User: A leucine near the end of a bacterial four helix bundle protein lies against a cluster of phenylalanines on a designed nanobody. How does the nanobody meet this target?

Target sequence: MKNIAAEKSYAFAVKIVQLCRKTSDLHRESVLTRQLLRSGTSIGANVEEAIGGQSRRDFASKIGIAYKEARETHYWLRLLQDSGIIEEETARRYLEDCQELKRILAATLLTINGTRSR

Starting nanobody: EVQLVESGGGLVKPGGSLRLSCAASGFAVSTLIMAWFRQAPGKEREFVSAIFREGSTAYADSVKGRFTISRDNAKNSLYLQMNSLRAEDTAVYYCAATDDRRFPLGEFYWGQGTLVTVSS

The two are predicted to dock like this:
Amino acid sequence: MKNIAAEKSYAFAVKIVQLCRKTSDLHRESVLTRQLLRSGTSIGANVEEAIGGQSRRDFASKIGIAYKEARETHYWLRLLQDSGIIEEETARRYLEDCQELKRILAATLLTINGTRSR
Amino acid sequence: EVQLVESGGGLVKPGGSLRLSCAASGFAVSTLIMAWFRQAPGKEREFVSAIFREGSTAYADSVKGRFTISRDNAKNSLYLQMNSLRAEDTAVYYCAATDDRRFPLGEFYWGQGTLVTVSS
Repeated sequence: MKNIAAEKSYAFAVKIVQLCRKTSDLHRESVLTRQLLRSGTSIGANVEEAIGGQSRRDFASKIGIAYKEARETHYWLRLLQDSGIIEEETARRYLEDCQELKRILAATLLTINGTRSR
Repeated sequence: EVQLVESGGGLVKPGGSLRLSCAASGFAVSTLIMAWFRQAPGKEREFVSAIFREGSTAYADSVKGRFTISRDNAKNSLYLQMNSLRAEDTAVYYCAATDDRRFPLGEFYWGQGTLVTVSS
């Protein structure tokens, strides 16, 4: 029942919501912030869908989507950092958390897909 | 043409150590996710370890603390240091590569495999 990907992706989603709210308030930038919000919260949403999936293939597909969202989230965080919209130390912490999620999701995919790959 | 060639398998006693090598050609090992898998007789192939493009690593729970994955970009090679070997580590070990820029991390290049036997 315990799922590290689900726990960490949900905790990350909460942190992303907080970052996006603060960033939008401070800089009145909503377009880039909405992109970060969507991708950053979608990681956990797709992990939840994977857990509820009906097959190993469906599980792998949803984890794959979560992984793609984690890659996109990493991109938005770097963009916001490099554009000066979020400060470097804040961005660093979120990038580290995002990279951890990417590794967890990638390891899950490697386990599943390597087992059935020819 | 991508090729992966494993070596270093053999017979070893429980508690022993062995180092597997994988020589890669047709791509630079730093540009893909490199991984080790293993397949025991009558069982499904299972994930052992991976090293990501940026150098971070992942391990299956069954091998954590005993196995270490590494790569040498200059020699274009992947390694697996296996310590504290157990009978259940007996398997054919496969070197694998996959591109994390291509969704969904499901297309692998495979080596031929090298046999590791852990027996008294």

Advisor: All structures and binding effects here are computed, not measured. Numbering runs sequentially along each chain, not by an antibody scheme.

That leucine is the target's Leu110, covered by binder Phe37 and Phe47 from the framework and Phe108 from the CDR3 loop. CDR3 also reaches target Tyr67 and Asn113, while CDR2 faces target Gln99 and Arg103. Each variant is compared with the template, the best design so far.

User: What do T98V, F103V and G106E do together in CDR3?

Advisor: Predicted binding is stronger, and this variant becomes the template. Binder Val98 packs against target Leu110, which threonine only grazes, and a methyl in place of a hydroxyl plausibly suits that nonpolar neighbor. Binder position 103 gives up its packing on target Gly64, Ile65 and Lys68, while binder Pro104 settles against target Tyr67 and Lys68. No single substitution can be credited.

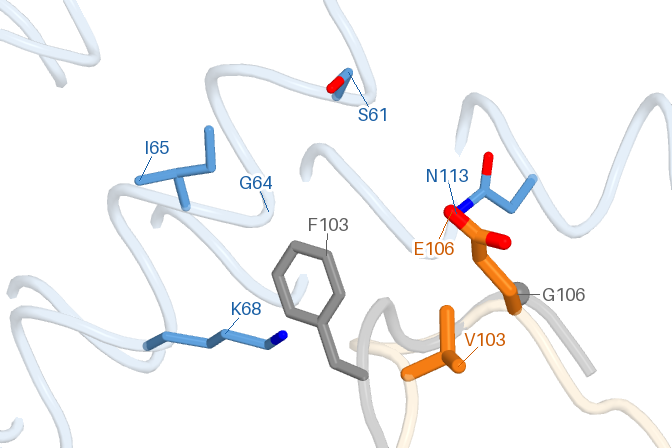
F103V and G106E, with old side chains gray, new ones orange, and target residues including Gly64, Ile65, Lys68 and Asn113 blue. These views use one predicted model apiece and draw its polar contacts as dashes; the text counts only contacts that most of the models share.

User: What if E106G restores the glycine?

Advisor: Predicted binding is essentially unchanged, so the template keeps Glu106. Either residue only brushes target Asn113, which suggests the earlier gain comes from T98V, F103V or both.

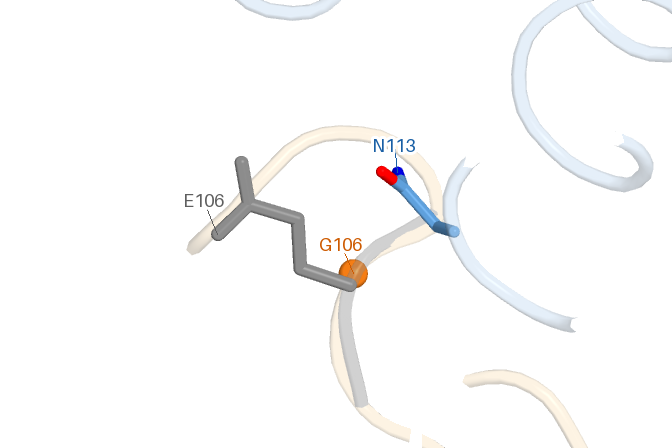
E106G beside target Asn113.

User: How about F52L in CDR2, with D100R and F108H in CDR3?

Advisor: This variant scores far below the template and has no reliable modelled pose. In the template, binder Phe52 rests on target Arg103 and Ala106, binder Asp100 hydrogen-bonds to target Tyr67 and Arg71, and binder Phe108 covers target Leu110. Putting an arginine near target Arg71 might cause repulsion, but the substitutions cannot be separated.

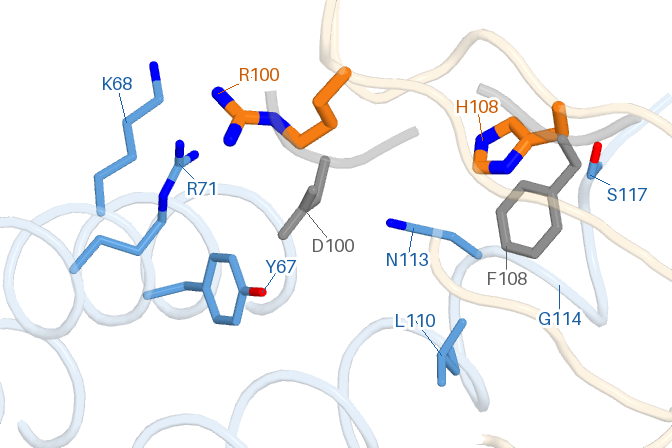
F108H and D100R laid onto the template's pose, near target Tyr67, Arg71, Leu110 and Asn113.

User: And S56G, in CDR2?

Advisor: It is predicted to bind more tightly and is carried forward. The serine's packing against target Arg103 largely disappears, but binder Glu54 gains a salt bridge to that arginine and packs against target Gln99. Glycine may give the loop the room or flexibility to bring the opposite charges together.

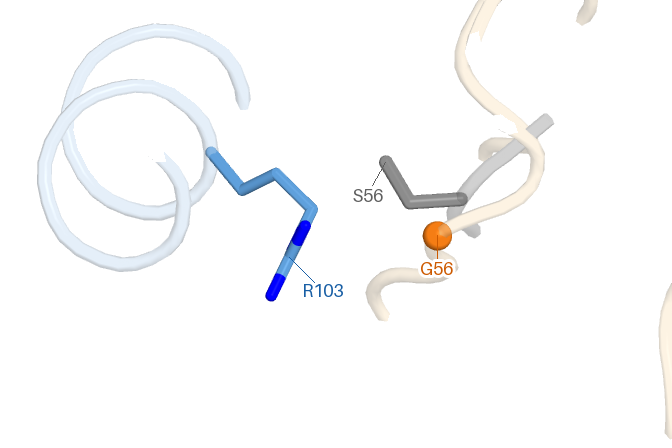
S56G next to target Arg103.

User: What does L105K do in CDR3?

Advisor: The predicted effect is neutral, and the template stays. Binder Leu105 lies against target Ala106 and Leu109, with a backbone hydrogen bond to target Asn113, whereas lysine holds no lasting contact. Binder Val103 picks up target Tyr67, Lys68 and Leu109, which may compensate.

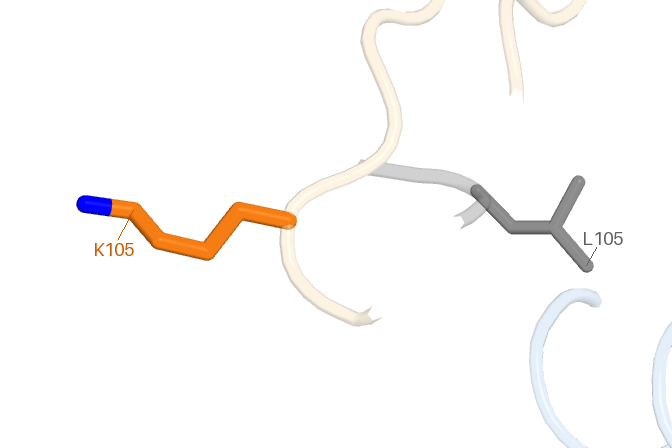
L105K, with the old binder laid onto the new pose and no target residue close enough to draw.

User: What about I33L in CDR1, with V98M and P104S?

Advisor: Predicted binding is weaker, so none is kept. Binder Leu33 and Met98 both pack against target Leu110. Binder Ser104 makes a backbone hydrogen bond to target Asn113 but lacks proline's packing on target Gly64, Tyr67 and Lys68, and the hydrogen bond from binder Asp100 to that tyrosine shifts to the backbone. A looser loop or crowding around the target leucine could be responsible.

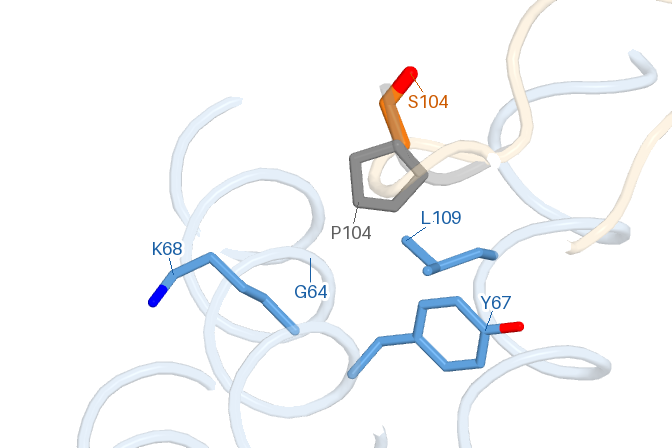
P104S with target Gly64, Tyr67, Lys68 and Leu109.

User: How does R101Q fare?

Advisor: It scores level with the template and is not adopted. At this CDR3 position, both arginine and glutamine merely skim target Arg71, so removing the positive charge seems to matter little.

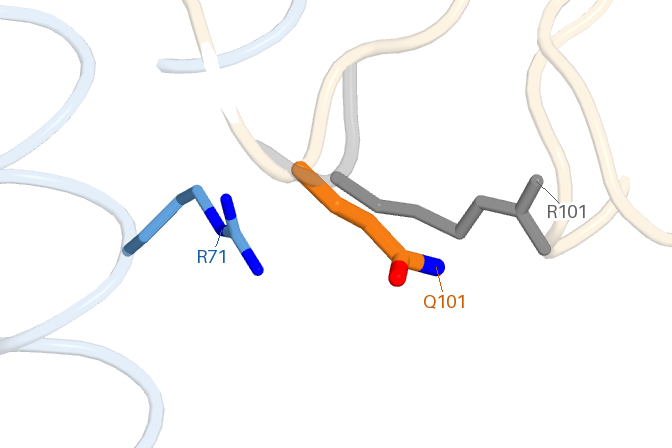
R101Q near target Arg71.

User: Suppose V98L, R101H and L105Y come together?

Advisor: The variant is predicted to bind much more weakly, and the template stands. Binder Leu98 loses most of valine's contact with target Leu110, and binder His101 stays peripheral. Binder Tyr105 keeps target Leu109 but trades Ala106 for Tyr67. The framework's Glu44 and Arg45 also lose contacts with target Thr115 and Ser117, so the bulkier side chains may shift how the nanobody sits.

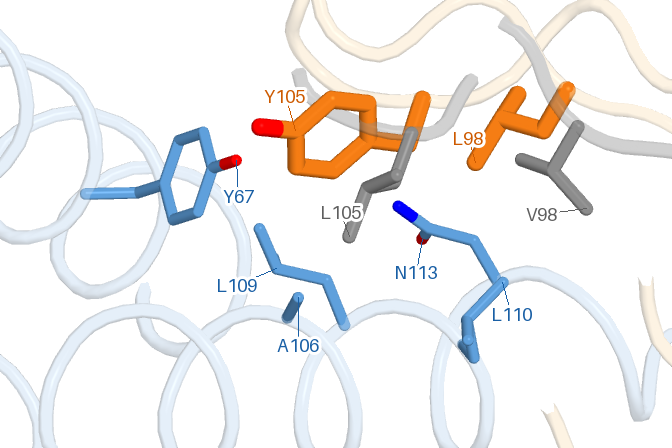
L105Y and V98L among target Tyr67, Ala106, Leu109, Leu110 and Asn113.

User: And L105E alone?

Advisor: Predicted binding hardly moves, so the template retains Leu105. Like lysine, glutamate gives up the contacts with target Ala106, Leu109 and Asn113, while binder Val103 moves against target Tyr67 and Leu109. Either charge appears tolerable, perhaps because that neighbor fills in.

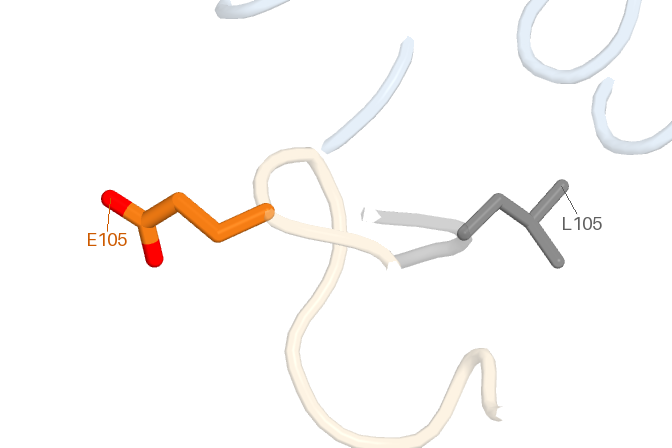
L105E, with the old binder laid onto the new pose and no target residue within drawing range.

User: What happens with F108Q?

Advisor: The predicted effect is negative, and phenylalanine stays. Its ring spreads across target Leu110, Asn113, Gly114 and Ser117, whereas glutamine scarcely reaches Asn113. Binder Glu44 and Arg45 also let go of target Thr115. A flat, nonpolar ring probably suits the shallow surface that a glycine leaves beside a leucine.

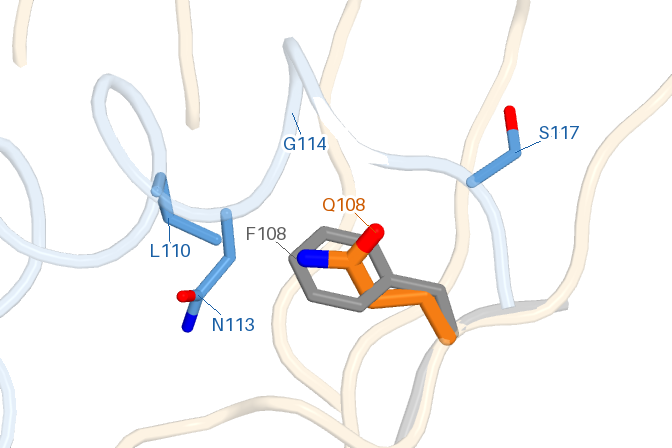
F108Q facing target Leu110, Asn113, Gly114 and Ser117.

User: What about F108T at the same position?

Advisor: It also scores below the template and is set aside. Threonine makes only glancing contact with target Arg118, and binder Arg45 loses hydrogen bonds to target Thr115 and Ser117. This short, branched side chain seems unable to cover the ring's patch.

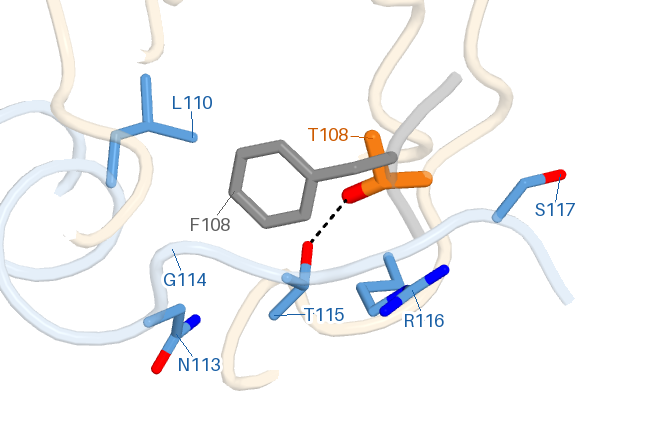
F108T with target Leu110 and the stretch from Asn113 to Ser117.

User: In CDR2, how do E54W, G56W and T57E compare?

Advisor: Predicted binding is far weaker, leaving the template as it is. Binder Trp54 cannot form glutamate's salt bridge to target Arg103 and loses the hydrogen bond to target Gln99. Binder Trp56 leans on that arginine while binder Phe52 comes off it, and binder Glu57 finds no stable partner. Added bulk seems a poor exchange for the charge pair, though each substitution's share is unknown.

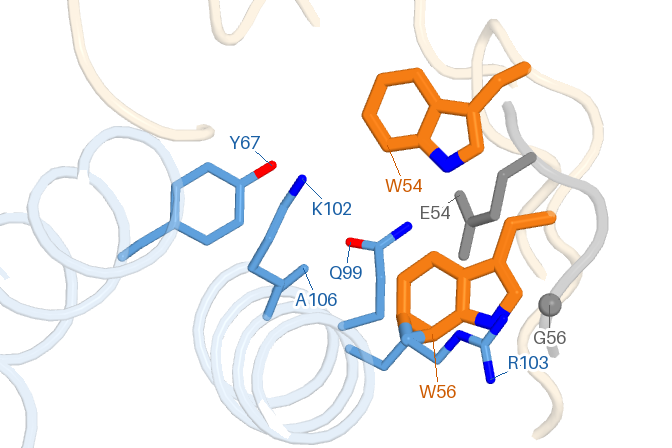
E54W and G56W near target Tyr67, Gln99, Lys102, Arg103 and Ala106.

User: What does A58M do in the same loop?

Advisor: The predicted effect is positive, making this the new template. Alanine hardly reaches target Ala107, but methionine lies along target Arg103, Ile104 and Ala107. Its long, flexible side chain likely covers nonpolar helix surface that alanine leaves open. Binder Val103 also gains packing on target Tyr67 and Lys68.

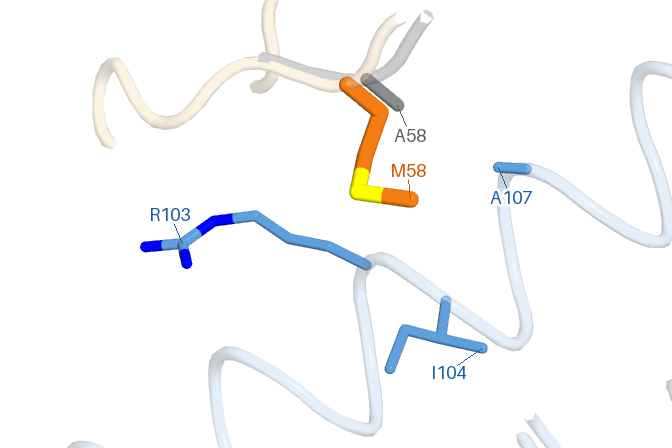
A58M alongside target Arg103, Ile104 and Ala107.

User: What follows from D100F, L105T and F108T?

Advisor: The variant scores far below the template and is dropped. Binder Phe100 packs against target Tyr67, Ala106, Leu109 and Leu110 but loses aspartate's hydrogen bond to the tyrosine. Neither new threonine keeps a consistent contact. F108T is unfavorable alone on the previous template, so it probably contributes here.

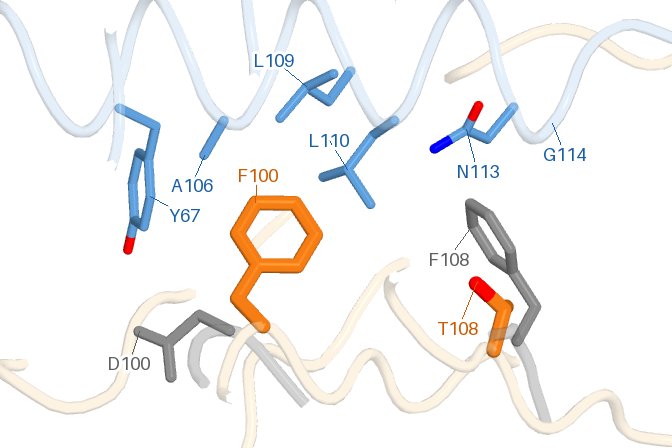
D100F and F108T with target Tyr67, Ala106, Leu109, Leu110, Asn113 and Gly114.

User: And P104T?

Advisor: Predicted binding is about the same, so proline remains. Both residues hydrogen-bond to target Asn113 through the backbone, which needs no particular side chain. Binder Asp100 loses its contacts with target Tyr67 as binder Leu105 gains packing there, suggesting that the aspartate's hydrogen bond is not indispensable.

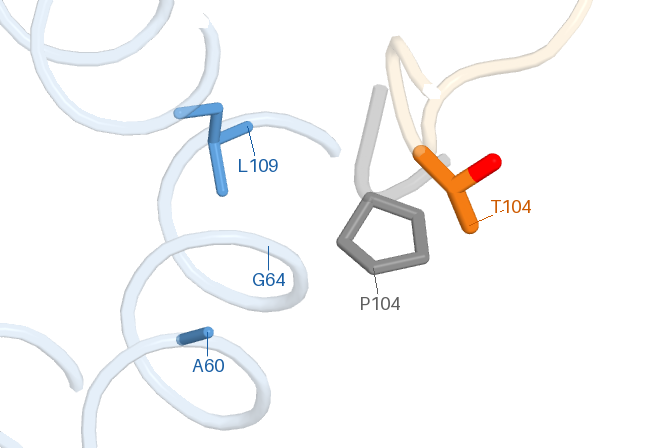
P104T near target Ala60, Gly64 and Leu109.

User: How does a variant with E54S, R101N and F108L do?

Advisor: It is predicted to bind far more weakly and is not kept. Binder Ser54 lacks the salt bridge to target Arg103, and binder Leu108 touches target Asn113 without covering Leu110 or Gly114. Binder Asn101 adds a hydrogen bond to target Arg71, apparently too little to offset losses in both loops.

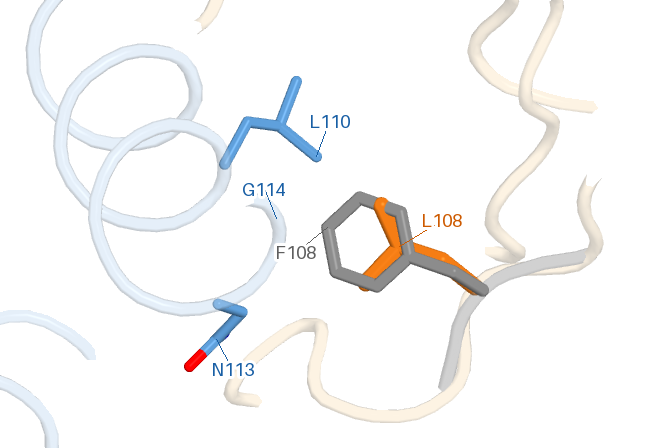
F108L beside target Leu110, Asn113 and Gly114.

User: What about E54H, D100Y and L105S?

Advisor: The predicted effect is strongly negative, and the template is unchanged. No dependable pose emerges, so new contacts cannot explain the result. The substitutions remove the acidic side chains that engage target Arg103 and Tyr67, along with the leucine lying on target Ala106 and Leu109.

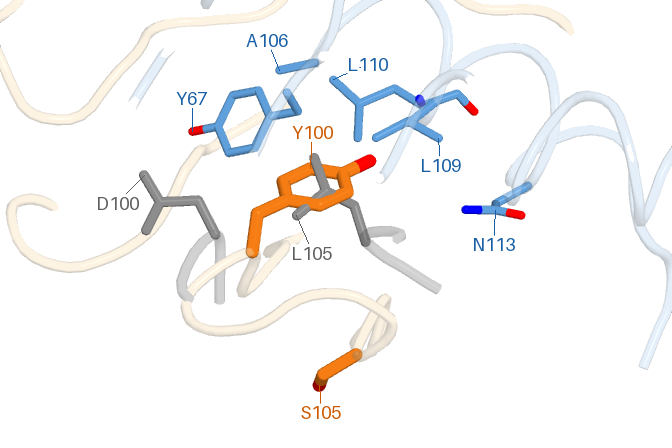
D100Y and L105S with target Tyr67, Ala106, Leu109, Leu110 and Asn113.

User: What does F108H do by itself?

Advisor: Predicted binding is weaker, so the template keeps Phe108. Histidine still packs against target Asn113 but loses Leu110 and Gly114. Being aromatic is apparently not enough when the ring is smaller and more polar.

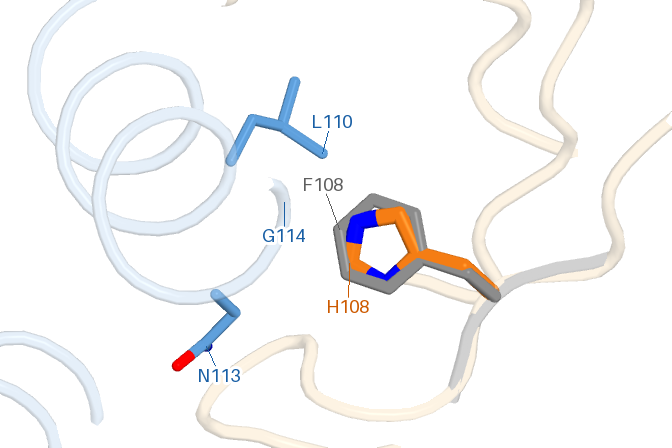
F108H opposite target Leu110, Asn113 and Gly114.

User: And E54D with V103I and L105S?

Advisor: This combination scores far below the template and is discarded. Binder Asp54 preserves the salt bridge to target Arg103 but no longer packs against Gln99. Binder Ile103 keeps target Tyr67 and exchanges Gly64 and Lys68 for Ala106, while binder Ser105 only grazes target Asn113. Binder Asp100 also loses its packing on target Tyr67 and its backbone bond to Arg71. Several small disruptions may add up.

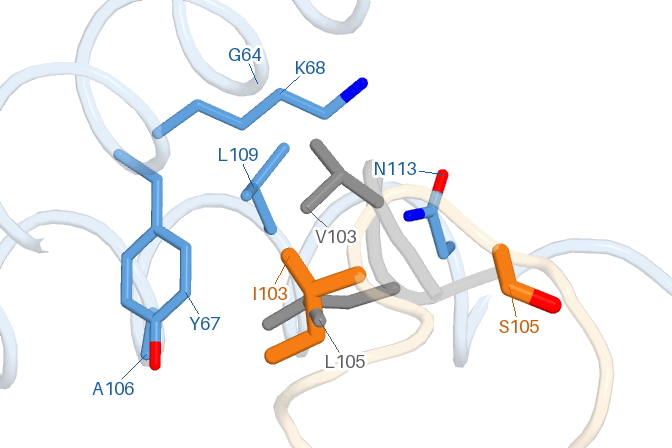
V103I and L105S among target Gly64, Tyr67, Lys68, Ala106, Leu109 and Asn113.

User: Which design is best overall?

Advisor: The template carrying S56G, A58M, T98V, F103V and G106E. It is predicted to bind far more tightly than the start, with a confidently modelled interface.

Its sequence: EVQLVESGGGLVKPGGSLRLSCAASGFAVSTLIMAWFRQAPGKEREFVSAIFREGGTMYADSVKGRFTISRDNAKNSLYLQMNSLRAEDTAVYYCAAVDDRRVPLEEFYWGQGTLVTVSS

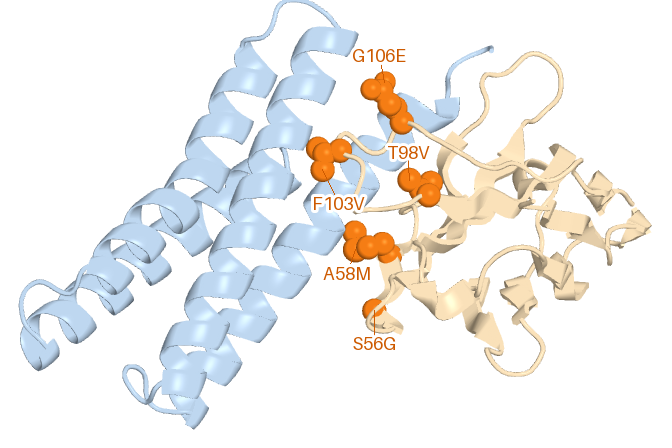
The whole final complex, with the target pale blue, the binder pale orange, and side chains that differ from the start as orange spheres.

User: What does this target want from a binder?

Advisor: The predictions favor nonpolar cover over target Leu110 and Gly114. Binder Phe108 has the clearest support, since glutamine, threonine and histidine each weaken predicted binding. Binder Val98 shares this patch, though its effect is never isolated, as do the framework's Phe37, Phe47 and Trp110, which are never varied.

Around target Arg103, they favor a CDR2 with Glu54 for the salt bridge, a small Gly56 nearby, and a long, nonpolar Met58 along the helix, with Phe52 packing alongside. Binder Asp100 and Val103 meet target Tyr67, although their individual importance is less certain. Binder positions 101, 104, 105 and 106 tolerate the single substitutions tried.

The predictions argue against small or polar residues at binder position 108, and against combinations that replace binder Glu54 or Asp100 or put larger side chains at both 98 and 105.